# Substitutions in a minibinder against a Pseudogymnoascus Kp4 domain protein

The target was a killer toxin Kp4 domain-containing protein from an unclassified Pseudogymnoascus.

Target sequence: MRFSFPTIAVVALGACHATALGINCRGSSNCAGGVSAMSDIADAMDQGIADGNGDRFYDTGAQMACSRTIVAGWVCAFWQFADAKGTLQDGRNYVRSLQNHDCVNCGSVPLAPGNPDVTTGALTVNFVTDACCVPGPTANWCYC

Starting binder sequence: SKAEGDRLLRQFKLALALLRKALAKYNEGPEPKEDFNALADILKFAMQTQLAELKKEKKEAKSGKEKQDAKDQIKELKGQMKEFNEIEAASQ

Modelled complex:
Amino acid sequence: MRFSFPTIAVVALGACHATALGINCRGSSNCAGGVSAMSDIADAMDQGIADGNGDRFYDTGAQMACSRTIVAGWVCAFWQFADAKGTLQDGRNYVRSLQNHDCVNCGSVPLAPGNPDVTTGALTVNFVTDACCVPGPTANWCYC
Amino acid sequence: SKAEGDRLLRQFKLALALLRKALAKYNEGPEPKEDFNALADILKFAMQTQLAELKKEKKEAKSGKEKQDAKDQIKELKGQMKEFNEIEAASQ
Repeated sequence: MRFSFPTIAVVALGACHATALGINCRGSSNCAGGVSAMSDIADAMDQGIADGNGDRFYDTGAQMACSRTIVAGWVCAFWQFADAKGTLQDGRNYVRSLQNHDCVNCGSVPLAPGNPDVTTGALTVNFVTDACCVPGPTANWCYC
Repeated sequence: SKAEGDRLLRQFKLALALLRKALAKYNEGPEPKEDFNALADILKFAMQTQLAELKKEKKEAKSGKEKQDAKDQIKELKGQMKEFNEIEAASQ
């Protein structure tokens, strides 16, 4: 005999099957144009930290690092939702979580422990039309 | 420019490798199939767009070197497009 949850709980919220969206690899359909963009973002942040900019602070929505796509546009990292903000080093730590989650190009990871919905504040890597920086002609990534 | 064209050729090479990995999972369900199709559509468009740009650069070249660079890049891109067509056919 399987455990059944009482119908009362189903009436309350059991019929709502939209669960919290925790750590995920979702993004724009244009994320498919990234070529290992998450790795580029990590490399760009690593370069900024190596340059001594690990304490550089980024407000909500400010881009930290960008990777070219093979179409028009970019994949960039930025704080998203609520009042999410932090340093370049903080961003790099959350990008590590996305890499450990096997996100190849795009994704979002909540800042709060316990894997809550990303709308509680997140580090997001996603497609944007305009990047904060332009790498040289042979390079595929840069940091801001 | 030649540098930008060489960068894109390098990125297309990496994208083709990713497309082969996605092909290996193509028949495992709807999500892996959608992943393959999305990358294939974007890569096909990007390669076709770059081919048109390289043909324009070849036509408008001001020196023999610029013309030869465009010709060399067109040759490499056409080889990549042949490889793409083989991967796409294998998914059918």

All structures and binding changes described here were computed predictions, and none was measured.

## Step 1

The binder received R10→K/L14→K/A38→E/F84→L. In its first helix, R10 had hydrogen-bonded to the backbone of target T138 and L14 had rested on target V35. A38, in helix 2, had grazed target A32, and F84, in helix 3, had no lasting contact.

The variant was predicted to come out level with the starting design, which remained the running best. K10 lost the hydrogen bond and E38 made no steady contact, but K14 still lay against V35. Lysine's aliphatic stem could probably stand in for leucine there.

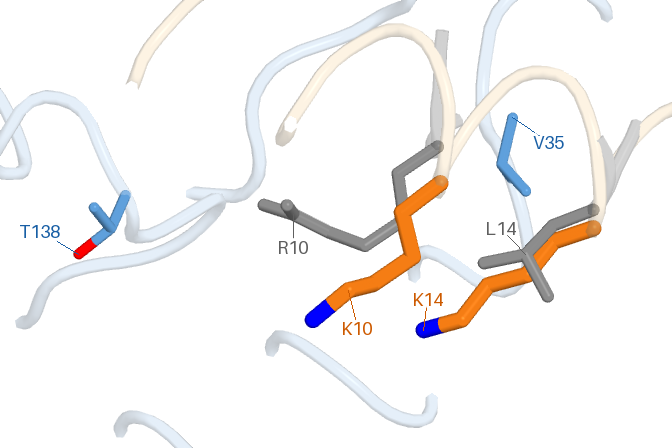
L14→K and R10→K near target V35 and T138, with old side chains gray, new ones orange and target residues blue. The close-ups each come from a single predicted structure, whose polar contacts are dashed; the text counts only contacts that most of the models share.

## Step 2

Next came L14→N/A38→L/L39→N/A46→E. Binder L14 had contacted target V35, A38 and L39 had brushed target A32, and A46 had sat against target I70.

Upon these substitutions, the modelled complex formed far less readily, and the binder could not be placed reliably. A carboxylate beside hydrophobic I70 was a plausible cause, though the two new asparagines also removed nonpolar surface.

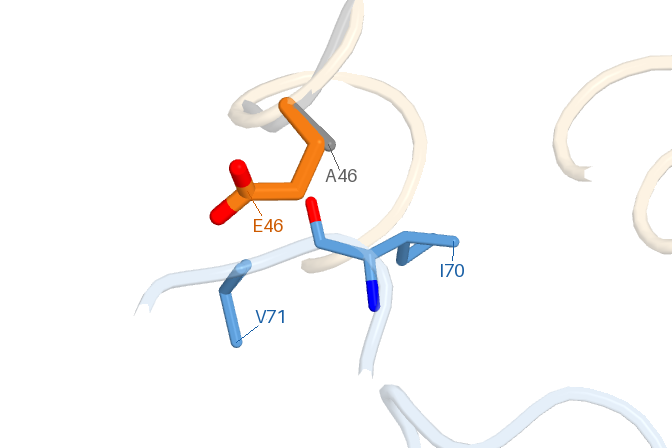
A46→E, overlaid on the earlier pose, beside target I70 and V71.

## Step 3

R7→A/R10→L replaced two arginines in helix 1. R7 had lain against target T138 and R68, despite the latter's like charge, and hydrogen-bonded to target N140. R10 had bonded to the T138 backbone.

The pair appeared to compromise predicted binding severely, leaving no dependable pose. Neither new side chain could donate a hydrogen bond. Since step 1 had tolerated losing R10's bond, R7 was the likelier loss to matter.

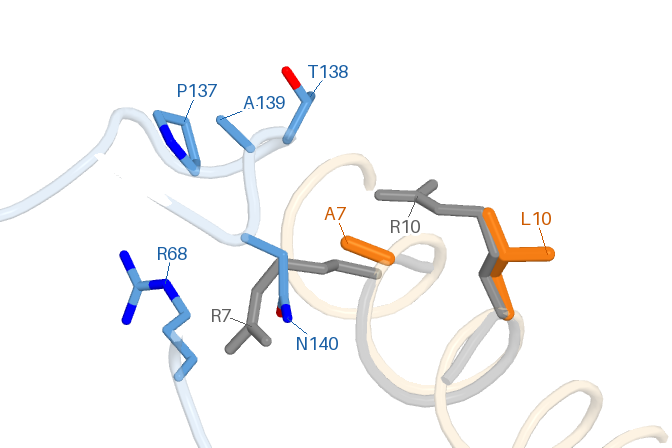
R7→A and R10→L, overlaid on the earlier pose, with target R68 and P137 to N140.

## Step 4

P32→A/D41→N/K65→E changed two binder positions in helix 2 and one in helix 3, none in steady contact with the target.

This variant came out ahead in the prediction and became the running best. The new residues made no lasting contacts either, so their interactions did not explain the gain. Alanine may have suited the helix better than proline, but that substitution was never tried alone.

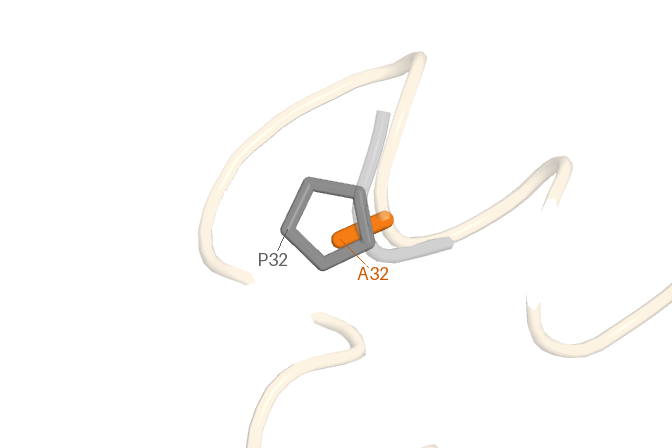
P32→A in the binder, with no target residue near enough to draw.

## Step 5

A3→T/E4→F/R7→Q/F12→L all fell in helix 1. In the running best, A3 and E4 touched target P137, and F12 touched target I70. R7 lay along target R68, T138 and A139, hydrogen-bonding to N140 and the P137 backbone.

The complex was predicted to form far less readily, and no trustworthy arrangement emerged. Glutamine may have been too short to replace arginine, although crowding at P137 or reduced cover of I70 could also have contributed.

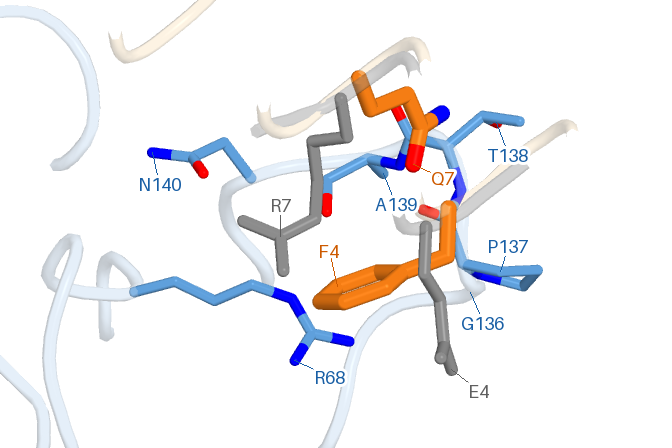
R7→Q and E4→F, superposed on the earlier pose, with target R68 and G136 to N140.

## Step 6

In L14→K/A40→K/N41→D/D69→N, only binder L14 had been touching the target, at V35. N41→D restored the original aspartate.

The set appeared to boost predicted binding and was carried forward. K14 kept the V35 contact, and the other three made no steady ones. L14→K had also been part of the neutral first step, so it could not simply take the credit, and the contacts left the gain unexplained.

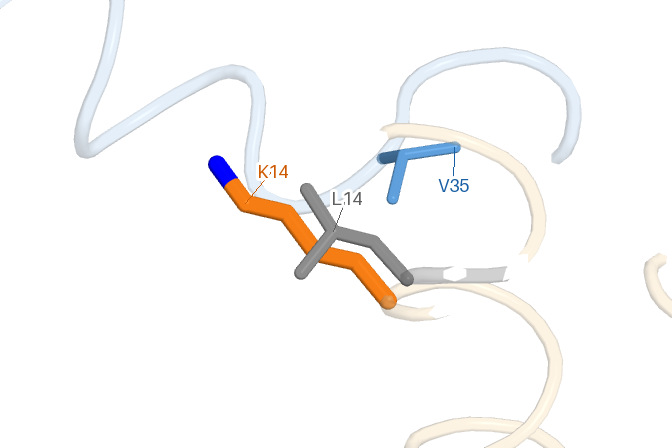
L14→K beside target V35.

## Step 7

E4→K/E31→I removed two binder glutamates. E4 had leaned on target P137, whereas E31 had no regular partner on the target.

The prediction put this variant about level with the running best, and it was not kept. K4 only skimmed P137, and binder R7 lost its contact with target A139 and its hydrogen bond to N140. The interface apparently tolerated some loosening here with the arginine still present.

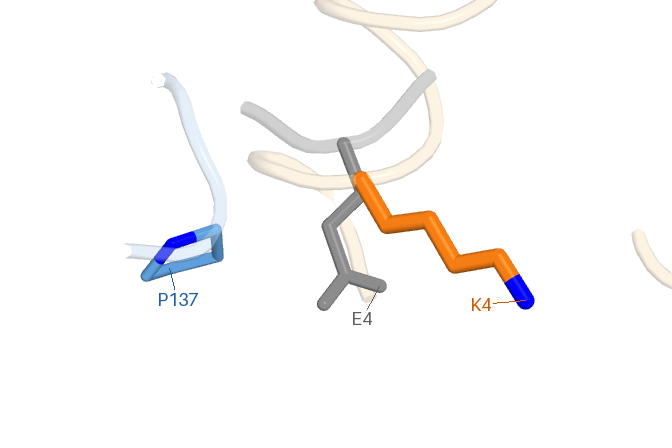
E4→K beside target P137.

## Step 8

The substitutions were E4→D/L18→M/D35→A/A38→I. Binder E4 had touched target P137, L18 had met target V35, A38 had grazed target A32, and D35 had no lasting contact.

With these, the modelled complex formed less readily. D4 and M18 kept their partners, I38 brushed target S29 and A32, and binder Q11 reached V35. However, binder R7 lost its bond to target N140, while binder I42 and F45 lost target G33 and V71 respectively. The bulkier residue at 38 may have nudged helix 2 away.

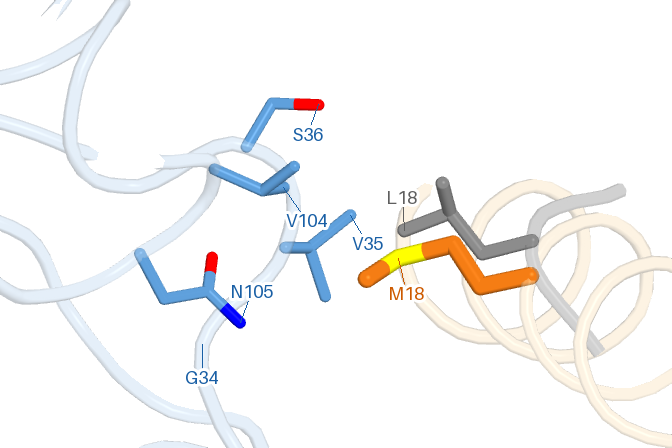
L18→M with target G34, V35, S36, V104 and N105.

## Step 9

L39→M/I42→M altered the contact face of helix 2. L39 had just reached target A32, while I42 at this point lay against target A32, G33 and V71.

The pair appeared to strengthen predicted binding and gave the new running best. M39 remained marginal, but M42 added target I70 to isoleucine's contacts. In helix 1, R7 settled against target N140, and Q11 gained a hydrogen bond to N140 and contact with target V35. A longer, unbranched side chain at 42 probably fitted the nonpolar patch better, though the methionines were not tested separately.

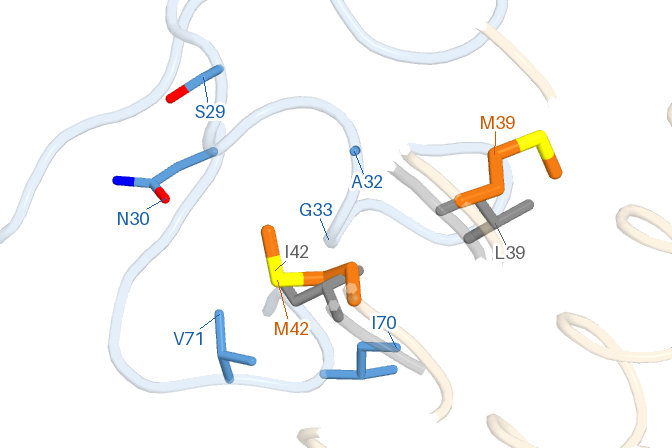
I42→M and L39→M with target S29, N30, A32, G33, I70 and V71.

## Step 10

R7→Y/Q11→N changed both binder residues that hydrogen-bonded to target N140. R7 had also bonded to the target's P137 backbone and contacted R68, T138 and A139, while Q11 had touched V35.

The variant was predicted to fall far behind the running best. Both replacements still bonded to N140, but Y7 lacked the P137 bond and T138 contact. Binder R10 also lost target T138, and M42 lost target G33. Holding N140 was apparently insufficient without the rest of that loop.

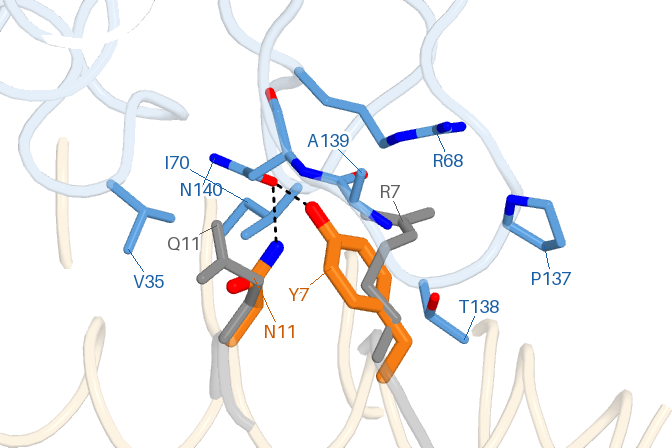
R7→Y and Q11→N with target V35, R68, I70 and P137 to N140.

## Step 11

R7→V/K14→E/A15→M/L18→I ran along helix 1. R7 had held the target's P137 to N140 loop, K14 and L18 had rested on target V35, and A15 had grazed it.

The computed complex formed far less readily. V7 touched only target R68 and P137. E14 and I18 kept V35, E14 bonded to N140, and M15 reached target I70. Binder R10 shifted its backbone bond from T138 to P137 and approached the like-charged R68, while A3 and E4 left P137. The helix had probably slipped without its arginine anchor.

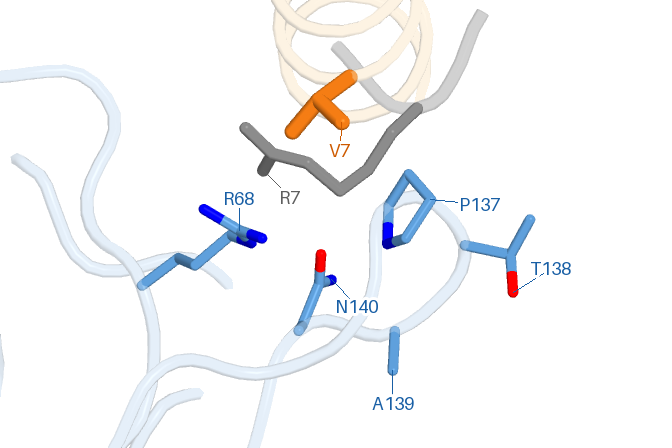
R7→V with target R68 and P137 to N140.

## Step 12

The next set was R7→H/R10→M/K14→L/A46→I. Both binder arginines had bonded to the target loop's backbone, K14 had touched target V35, and A46 had faced target I70.

Predicted binding appeared badly compromised, with no reliable placement. Leucine had already served at 14, so suspicion fell on the lost arginines or the extra bulk against I70.

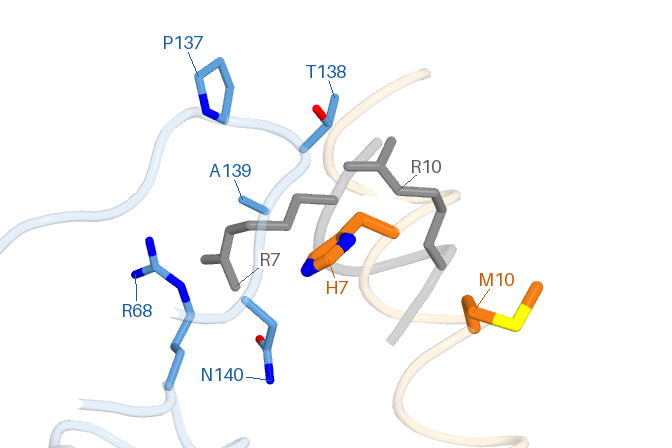
R7→H and R10→M with target R68 and P137 to N140.

## Step 13

E4→K/A15→Q/A38→V replaced the binder glutamate on target P137 and two alanines that lightly touched target V35 and A32 respectively.

This design came out far behind the running best in the prediction, and its pose was uncertain. E4→K had been tolerated in step 7, which pointed toward the alanine sites. Larger side chains there may have kept the helices from approaching closely.

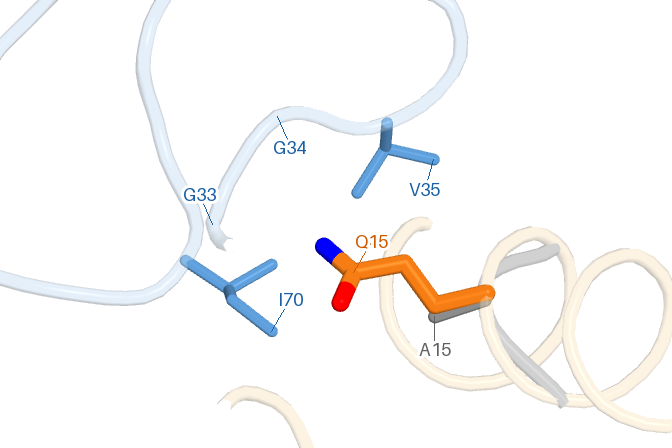
A15→Q, laid onto the earlier pose, with target G33, G34, V35 and I70.

## Step 14

In R7→Y/Q11→L, binder R7 had spanned target R68 and the P137 to N140 loop, and Q11 had linked target V35 and N140.

Upon substitution, the complex was expected to form far less readily. Y7 bonded to N140 and the A139 backbone, L11 met target V35 and I70, and binder E4 formed a salt bridge with R68. Yet A3 and E4 left P137, R10 lost T138, and leucine could not keep Q11's hydrogen bond. As in step 10, tyrosine seemed unable to secure the P137 and T138 end of the loop.

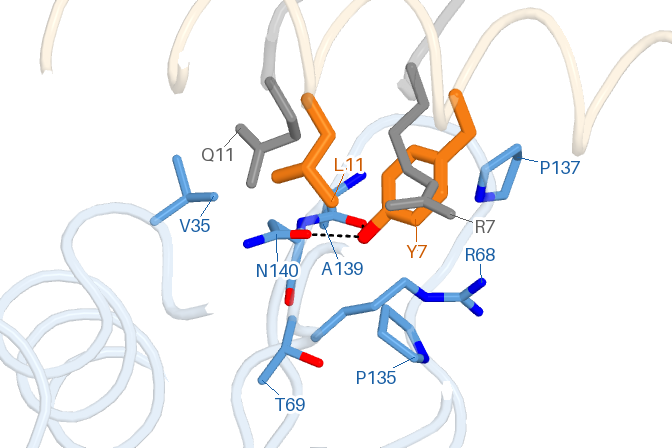
R7→Y and Q11→L with target residues including V35, R68, P137, A139 and N140.

## Step 15

E4→V/R7→L/M39→F introduced three nonpolar side chains. Binder E4 had touched target P137, R7 had stretched along that loop, and M39 had brushed target A32.

The set appeared to weaken predicted binding greatly. L7 contacted only target A139, V4 scarcely reached P137, and F39 grazed target A32 and G34. Binder Q11 lost target V35 and its N140 bond, and M42 lost target I70. Removing the like charge beside target R68 apparently did not repay the lost hydrogen bonds.

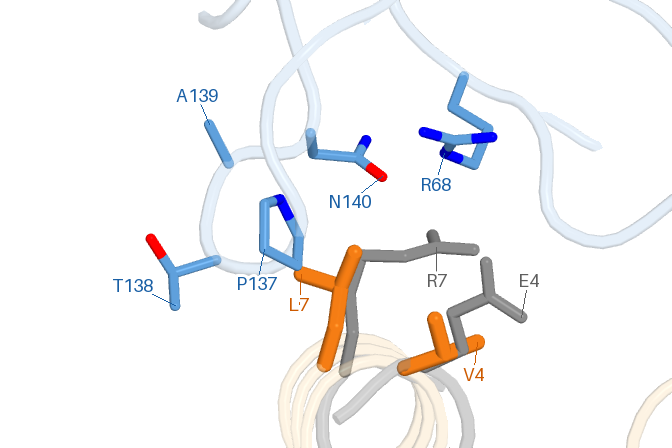
R7→L and E4→V with target R68 and P137 to N140.

## Step 16

A15→D/A46→S put polar groups on two binder alanines. A15 had lightly touched target V35, and A46 had sat on target I70.

The variant was predicted to trail the running best by a wide margin and had no well-defined pose. Burying a carboxylate or hydroxyl against nonpolar side chains probably cost hydration without supplying a partner, though either substitution could have dominated.

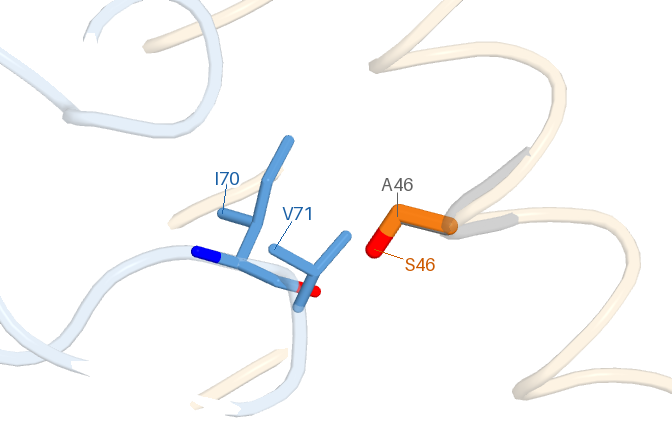
A46→S, superposed on the earlier pose, beside target I70 and V71.

## Step 17

E4→F/R7→E/M42→T/A46→W involved both contact helices. E4 and R7 had engaged the target's P137 loop, M42 had covered target A32, G33, I70 and V71, and A46 had touched I70.

The modelled complex formed far less readily, with no credible docking. Any attraction between binder E7 and target R68 did not rescue it. Threonine was probably too short at 42 and tryptophan too large at 46, but the effects could not be separated.

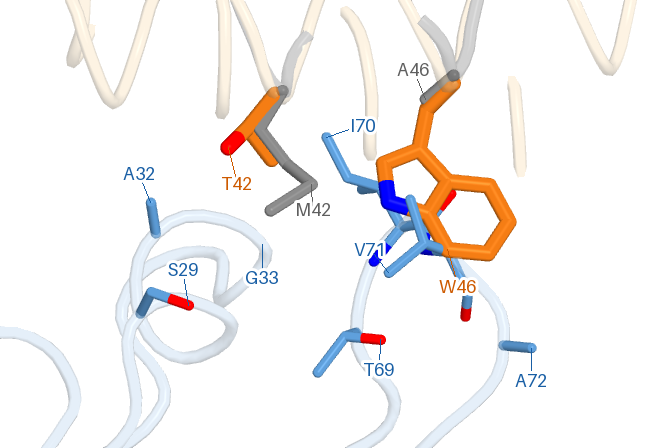
M42→T and A46→W, laid onto the earlier pose, with target S29, A32, G33 and T69 to A72.

## The best design and what the target favored

The design from step 9 was the best overall and was predicted to bind far better than the start. It carried L14→K/P32→A/L39→M/A40→K/I42→M/K65→E/D69→N.

Final binder sequence: SKAEGDRLLRQFKKALALLRKALAKYNEGPEAKEDFNAMKDMLKFAMQTQLAELKKEKKEAKSGEEKQNAKDQIKELKGQMKEFNEIEAASQ

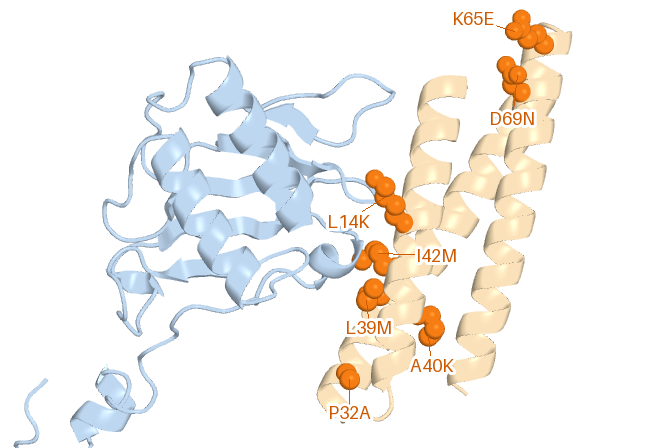
The whole final complex, with the target pale blue, the binder pale orange and side chains that differ from the start as orange spheres.

In helix 1, the predictions favored arginine at binder position 7, long enough to lie along the target's P137 to N140 loop and hydrogen-bond to both ends. Every variant lacking it fared far worse, although each also carried other substitutions. Binder Q11 and R10 added bonds to that loop, R10's appearing dispensable in step 1, while A3 and E4 rested on P137. Target V35 was covered by aliphatic carbon from binder L18 and either leucine or lysine at 14.

In helix 2, the predictions favored a nonpolar face against target A32, G33, I70 and V71. Binder M42, introduced together with M39, spanned that patch, supported by L43, F45, A46 and helix 1's F12. Alanine was the safest choice at 15 and 46, since every set placing a larger or polar residue there fell far behind, and sets with branched hydrophobic residues at 38 also lost ground. Substitutions away from the interface accompanied two of the gains and seemed worth exploring, whereas new contacts never made up for a lost hold on the target loop.